# Side-chain changes in a minibinder against a Mycena protein

The target was the Type I restriction enzyme R protein N-terminal domain-containing protein from Mycena.

Target sequence: MADWPDSVLRRFHAVPPNPRENDFYGPWNKLLSYLFPPASDFTVVPQSYLLSTSRETADFVVEYEILYNNVPVLIVEIKPPGNLRLPTAREEADIQIRRRIRDLSEDCLLPTLHAVSAFGTQVAFYRMATGHQIIPERIPPDPTLLTDTAPLHWWSCDVLQDEGRRKFRSMVTEIEQACENLE

Starting minibinder sequence: SEALRRAKRLLLDIFILALGLDDPEEVRAAASFINGLDFEQIRRIREDAVERYPDDEMVQETADRLQAILESQ

In silico complex, binder last:
């Protein structure tokens, strides 16, 4: 399977050292616009949400919502790559993307709603088939032990490397095929 | 309590950042130690980390998040 176009790769490679979350908005927008081109029936919709009100400074979650006409078909949420090693950051990302999947599932007409949680280019693939639980299954917190509720291996792929690219393209193909069945 | 659990999780983040823990066994040992702590002990360790790592932006940011939880208690 061919690599991403050079124009997409250049945007990801231009991200500075110690990147902030917003350094990835352009590269991800470029990748998603390549996969879901403006001349198609897909629309790439950037959105931002206030993450927490319990802090002195506001934190925002940026996500891309992909629509086929007016039907949500994919969510991509982006976080800074430096946070991936932190169990708290993974737990927060896990809770956030599961909430978005549930919120949009009522409007999704596809058999499966897909979502991607990204810390930079490291991605975890989520999905929810109609009438089923979200995969991967949520790991609830232990009442007595400090445990990892969003294990690192869920973000096992880099979207710029062979396996991550293959998985991401396969997901997009599945979405495109499901959208064809909507007529 | 949920607040105590969240505080312990943030303190583990501080241990990972400040001590550079990469080994899963080191992370588990830190988690085991932290699991036995109460709010006052967590507060004291947070203050020590802030003092010892003044130039580490991720430690300082995580300590600020932890402080917000501690102040709500």
């Amino acid at each position: 399977m061919a690599d991403w176009p050079d124009s997409v790769l250049r945007r990801f490679h231009a991200v500075p050292p110690n990147p902030r979350e917003n350094d990835f908005y352009g590269p991800w927008n470029k990748l998603l616009s390549y996969l879901f081109p403006p001349a198609s029936d897909f629309t790439v919709v950037p959105q931002s949400y206030l993450l927490s009100t319990s802090r002195e400074t506001a934190d925002f979650v940026v996500e891309y919502e992909i629509l086929y006409n007016n039907v949500p078909v994919l969510i991509v949420e982006i976080k800074p790559p430096g946070n991936l090693r932190l169990p708290t950051a993974r737990e927060e990302a896990d809770i956030q993307i599961r909430r978005r999947i549930r919120d949009l599932s009522e409007d999704c007409l596809l058999p499966t709603l897909h979502a991607v949680s990204a810390f930079g280019t490291q991605v975890a693939f989520y999905r929810m088939a109609t009438g089923h639980q979200i995969i991967p299954e949520r790991i609830p917190p232990d009442p007595t032990l400090l445990t990892d509720t969003a294990p690192l291996h869920w973000w096992s792929c880099d979207v710029l490397q062979d396996e991550g690219r293959r998985k991401f393209r396969s997901m997009v193909t599945e979405i495109e095929q499901a959208c064809e069945n909507l007529e | 309590s949920e607040a105590l659990r969240r505080a312990k999780r943030l303190l583990l983040d501080i241990f990972i950042l400040a001590l550079g823990l990469d080994d899963p066994e080191e992370v588990r040992a830190a988690a085991s130690f932290i699991n036995g702590l109460d709010f006052e002990q967590i507060r004291r360790i947070r203050e020590d980390a802030v003092e010892r790592y003044p130039d580490d932006e991720m430690v300082q940011e995580t300590a600020d998040r932890l402080q917000a939880i501690l102040e709500s208690q």

All structures and binding outcomes here are computer predictions, not measurements.

Round 1. Predicted affinity for the target was reduced after L10Q. Leu10, in the binder's first helix, had only grazed the target's Thr88, yet with glutamine there the complex could not be modelled with confidence. So marginal a contact hardly explains the loss, although a polar amide may have disturbed packing that relied on the leucine. The starting design remained the incumbent.

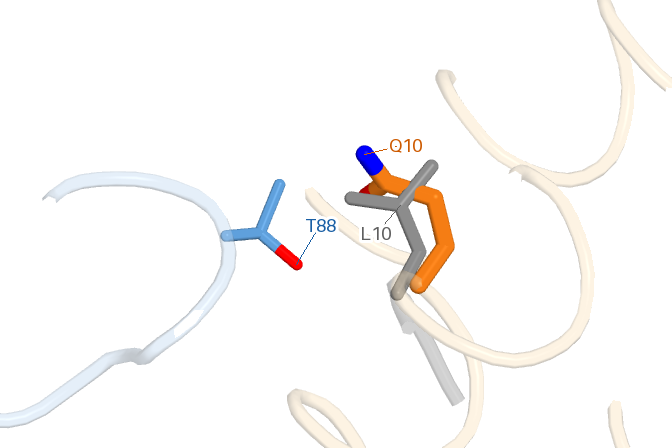
The L10Q change beside the target's Thr88, with the old side chain in gray, the new one in orange and the target in blue. In every panel, a dashed line is a polar contact in that particular model; the text goes by what most predictions agree on, which may be fewer bonds.

Round 2. The R65W variant's predicted affinity was maintained. Arg65, in the binder's fourth helix, had formed a salt bridge with the target's Glu92, whereas tryptophan lay against the target's Arg55 and Glu56. The broad indole ring may have recovered through packing roughly what the ion pair had supplied. With no clear gain, arginine stayed.

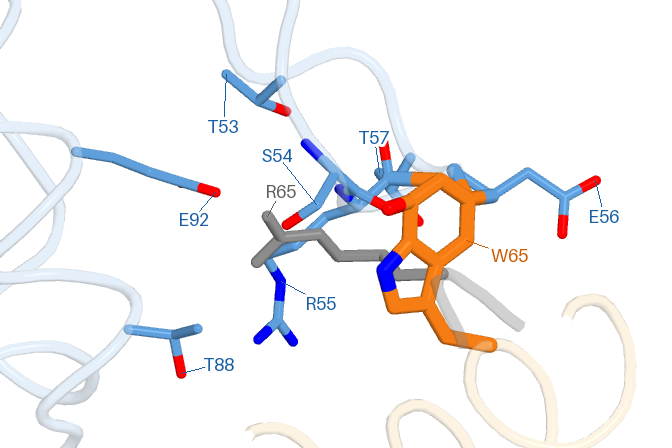
The R65W change, with target residues including Arg55, Glu56 and Glu92.

Round 3. The computed outcome of M58F was a loss of binding. Met58, also in the binder's fourth helix, had lightly brushed Gly82, Asn83 and Leu86 of the target, and the phenylalanine variant found no reliable placement. A rigid ring may have fitted poorly where a flexible methionine could adapt, though there were no new contacts to confirm this. The change was discarded.

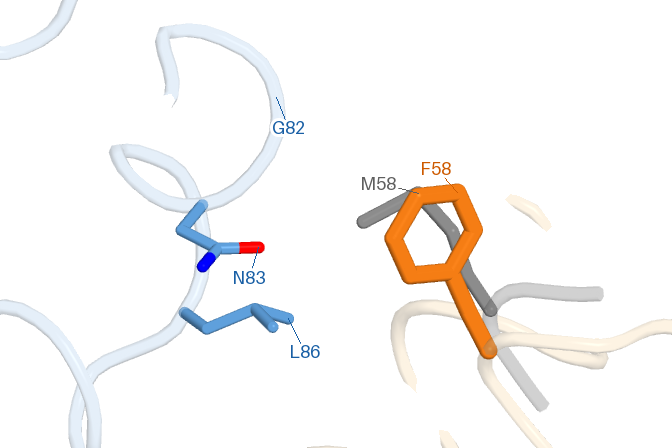
The M58F change near the target's Gly82, Asn83 and Leu86.

Round 4. With D13Q in place, predicted binding was weaker than for the incumbent. Asp13, in the binder's first helix, had rested against the target's Leu86 and hydrogen-bonded to its Thr88. With glutamine, no convincing bound arrangement emerged. The change both lengthened the side chain and removed its charge, and either could have upset the pairing with the threonine. Aspartate was retained.

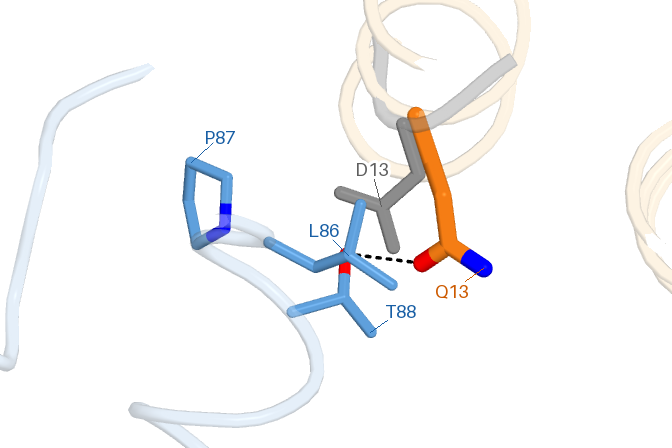
The D13Q change beside the target's Leu86, Pro87 and Thr88.

Round 5. The R5K variant was predicted to bind about as well as the incumbent. Arg5, early in the binder's first helix, had formed a salt bridge with the target's Glu91 and leaned on its Pro141. Lysine instead hydrogen-bonded to the backbone of the target's Asp142, while the binder's Ile16 lost a backbone hydrogen bond to the target's Arg85. A long, positively charged side chain could apparently find more than one useful partner here. The change was not adopted.

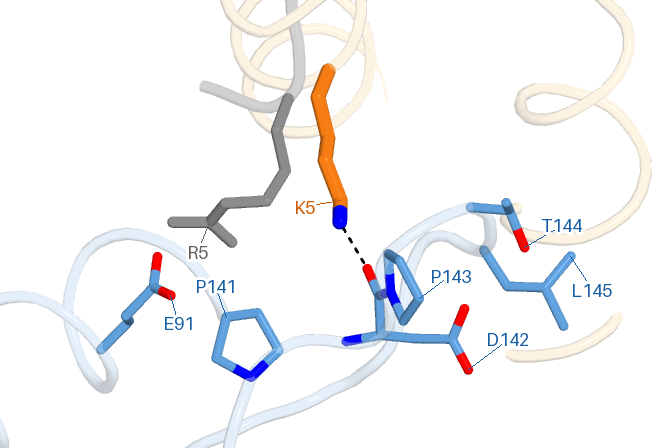
The R5K change, with the target's Glu91 and its residues from Pro141 to Leu145.

Round 6. Modelled affinity improved after T62V. Neither threonine nor valine at this site in the binder's fourth helix made steady contact with the target, and the only difference noted elsewhere was that the binder's Arg9 stopped packing against the target's Thr88. The contacts therefore did not explain the gain. Exchanging a hydroxyl for a methyl group may have improved the binder's internal packing. This variant became the incumbent.

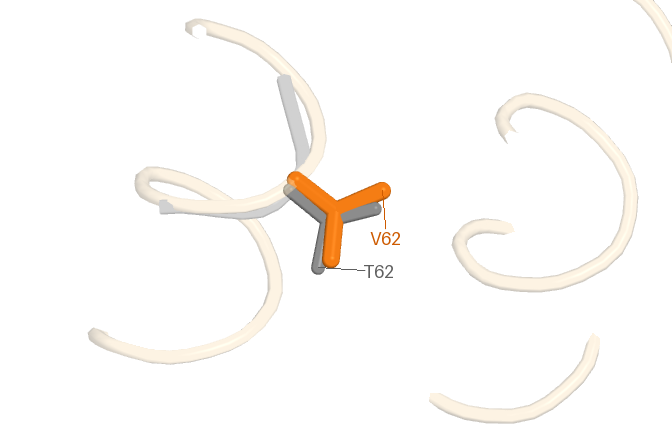
The T62V change, with no target residue close enough to be drawn.

Round 7. The L12G variant's predicted affinity decreased. Leu12, in the binder's first helix, had packed against Leu146 in a target loop, and glycine kept no lasting contact. New contacts from the binder's Leu10 to the target's Thr88, and from its Asn35 to the target's Leu145, did not make up the difference. Glycine probably cost both hydrophobic surface and helix stability, and the change was dropped.

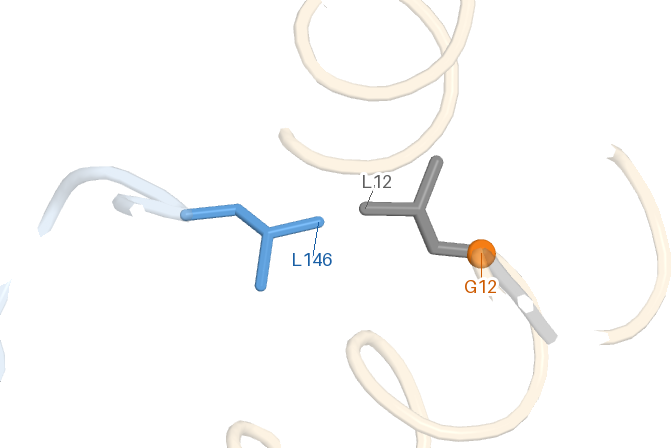
The L12G change next to the target's Leu146.

Round 8. The computed outcome of R65Y was a loss of binding. Like tryptophan before it, tyrosine gave up the binder's salt bridge to the target's Glu92, but it packed only against Arg55, without the additional contact to Glu56. The smaller ring may have offered too little compensation, although the two aromatics were tried on slightly different incumbents. Arg65 was kept.

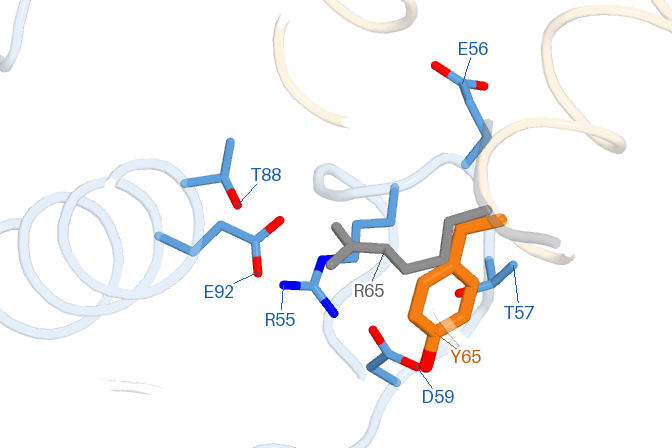
The R65Y change, with target residues including Arg55, Glu56 and Glu92.

Round 9. With K8R in place, predicted binding was about the same as for the incumbent. Both side chains reached from the binder's first helix to pack against the target's Leu146, presumably through the hydrocarbon stretch that they share. The binder's Asp13 gained a hydrogen bond to the backbone of the target's Thr88, with no evident benefit overall. Lysine remained.

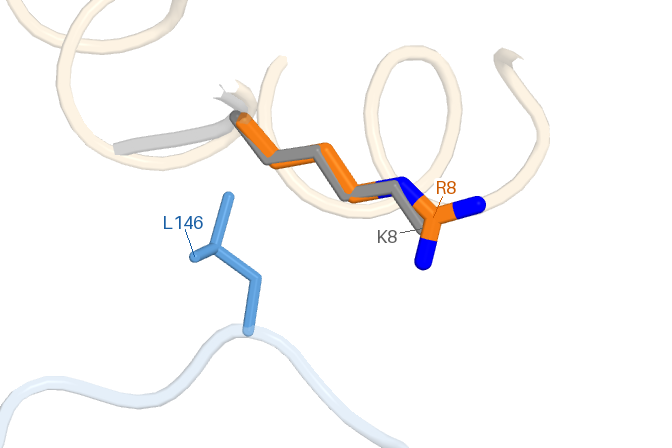
The K8R change next to the target's Leu146.

Round 10. The R9L variant was predicted to bind the target far better. Arg9, in the binder's first helix, had made a salt bridge with the target's Glu91, packed against Glu91 and Leu146, and hydrogen-bonded to the backbone of Thr147, while its own backbone bonded to Thr88. Leucine exchanged these polar links for packing against Pro87, Thr88 and Leu146. The binder's Leu10 and Asp13 now also packed on Thr88, and Asp13 gained a hydrogen bond to its backbone, although the binder's Ala31 lost touch with Leu146. A compact hydrophobic group probably suited this largely nonpolar patch better than a charge that is costly to strip of water, and may have let the helix settle closer. The variant, carrying R9L/T62V, became the incumbent.

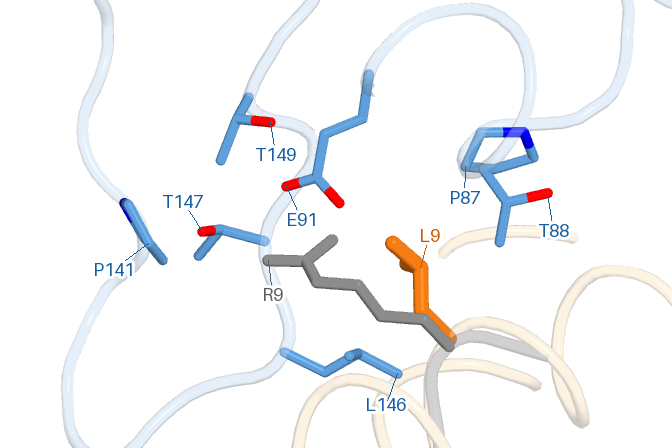
The R9L change, with target residues including Pro87, Thr88, Glu91, Leu146 and Thr147.

Round 11. Predicted affinity was reduced after L12F. The binder's Leu12 by now touched both Pro87 and Leu146 of the target. Phenylalanine reached the same pair, but the binder's Lys8, one helical turn away, lost its contact with Leu146. Taken with the glycine result, this suggested a space that needed filling but suited leucine better than a bulkier ring. The incumbent stood.

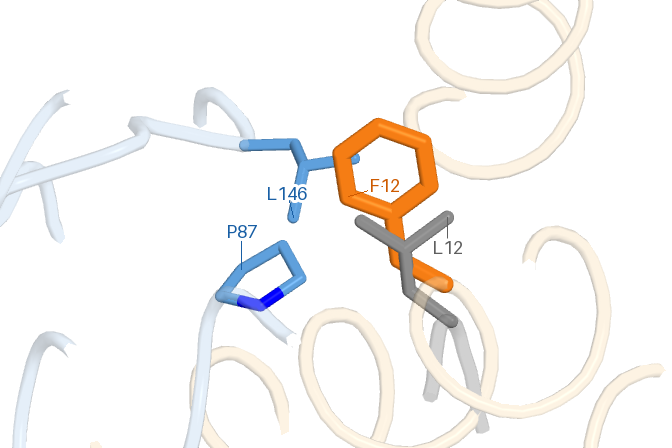
The L12F change near the target's Pro87 and Leu146.

Round 12. The I34V variant's modelled affinity was maintained. Valine, like isoleucine, packed from the binder's second helix against the target's Leu146, although the adjacent Asn35 lost its hydrogen bond to that leucine's backbone. The site seemed to tolerate a branched hydrophobic residue one carbon smaller. The change was not carried forward.

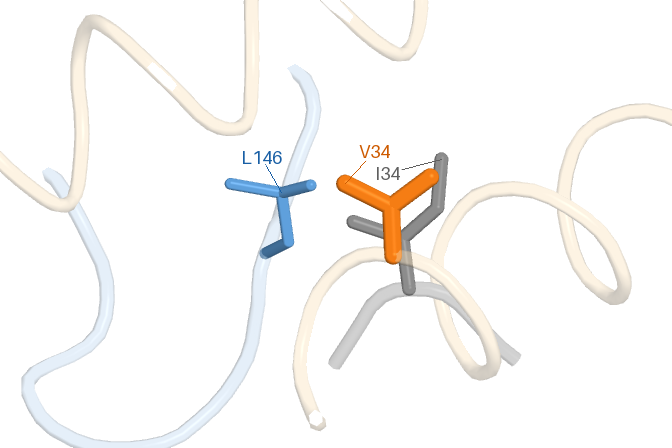
The I34V change next to the target's Leu146.

Round 13. The computed outcome of R5L was a loss of binding. Leucine gave up the arginine's contacts with the target's Glu91 and Pro141, and lay instead along Pro143, Thr144 and Leu145. The binder's Asn35 also lost its hydrogen bond to the backbone of the target's Thr144 and its packing against Leu146. Since lysine had been tolerated without the salt bridge, the position probably called for a long, positively charged hydrogen-bond donor rather than that particular ion pair. Arg5 stayed.

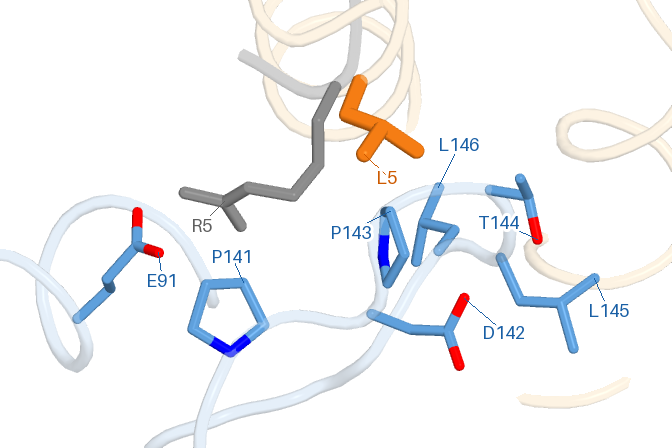
The R5L change, with the target's Glu91 and its residues from Pro141 to Leu146.

Round 14. With I16E in place, predicted binding was weaker than for the incumbent. Ile16, in the binder's first helix, had packed against the target's Arg85 and Pro87. Glutamate still touched Arg85 and added a salt bridge and a backbone hydrogen bond to it, but left Pro87. The binder's Leu17 and Met58 also gained contacts, with the target's Arg85 and Leu86 respectively. Nonpolar cover for the proline was apparently worth more than all these additions, and the change was discarded.

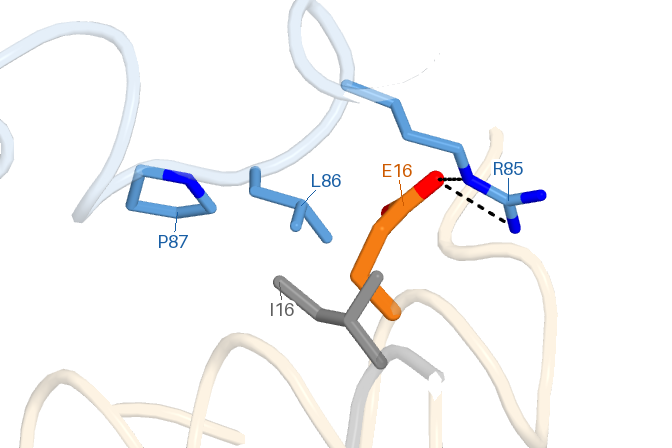
The I16E change beside the target's Arg85, Leu86 and Pro87.

Round 15. The D13N variant was predicted to bind the target far worse. In the incumbent, the binder's Asp13 packed against the target's Leu86 and Thr88, and hydrogen-bonded to both the side chain and the backbone of Thr88. Asparagine preserved the packing and the side-chain bond but lost the backbone bond. As the two residues are nearly identical in size, the result pointed to the carboxylate, which carries a charge and two acceptor oxygens where the neutral amide has one. Aspartate was retained.

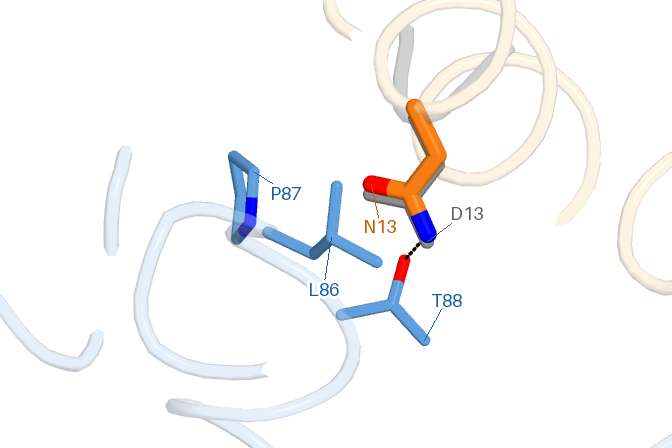
The D13N change beside the target's Leu86, Pro87 and Thr88.

Round 16. Predicted affinity was sharply reduced after D13V. Valine packed against the target's Pro87 and Thr88 but left Leu86 and could make neither hydrogen bond. The binder's Leu10 also lost contact with the target's Thr88, and its Asn35 lost the bond to the backbone of the target's Thr144. Glutamine, asparagine and valine had all fallen short, consistent with a need for a short, charged acceptor at this position. The change was rejected.

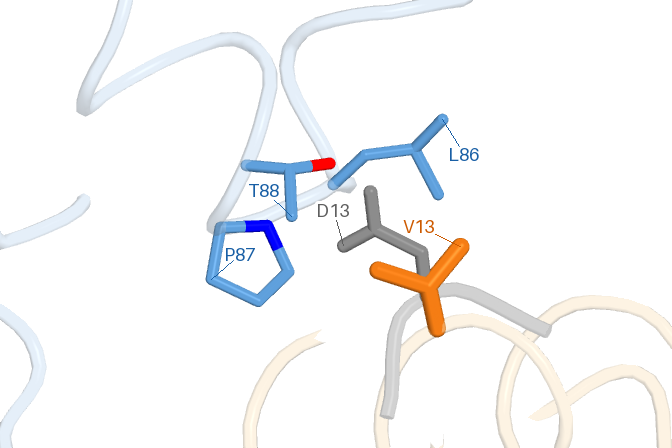
The D13V change beside the target's Leu86, Pro87 and Thr88.

The best design overall was R9L/T62V, which had a confidently modelled interface and was predicted to bind far better than the starting design.

Final sequence: SEALRRAKLLLLDIFILALGLDDPEEVRAAASFINGLDFEQIRRIREDAVERYPDDEMVQEVADRLQAILESQ

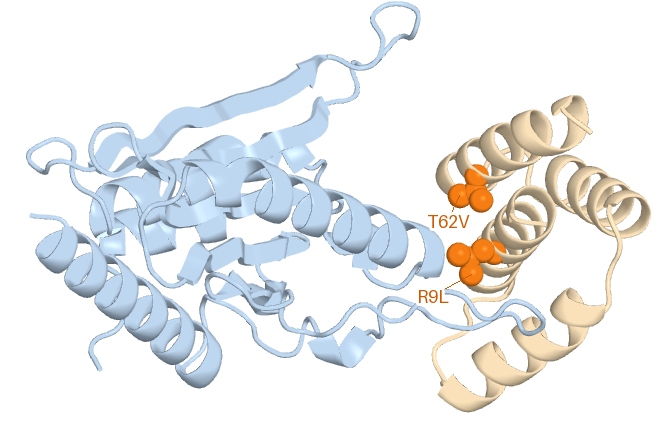
The final complex, with the target in pale blue, the binder in pale orange and the changed side chains, Leu9 and Val62, as orange spheres.

For this target, the predictions favored a binder helix laid across two patches, one from Arg85 to Thr88 and the other around Leu146. Aliphatic side chains served best at the binder's positions 9, 12 and 16, where leucine, leucine and isoleucine together covered the target's Pro87 and the two leucines also reached its Leu146. Beside them, the predictions strongly favored the binder's Asp13, hydrogen-bonded twice to the target's Thr88. They also preferred leucine at position 10, methionine at 58 and, away from the target, valine at 62.

The surrounding binder positions allowed more latitude: arginine or lysine at 5 and 8, isoleucine or valine at 34, and arginine or tryptophan at 65. The binder's Arg6, Leu17 and Asn35 also contacted the target in the final model but were never varied. The predictions argued against a neutral replacement for Asp13, glycine or phenylalanine at 12, glutamine at 10, leucine at 5, phenylalanine at 58 and tyrosine at 65. They also disfavored arginine at 9 and glutamate at 16, where hydrophobic packing against the target's Pro87 appeared to be worth more than a salt bridge.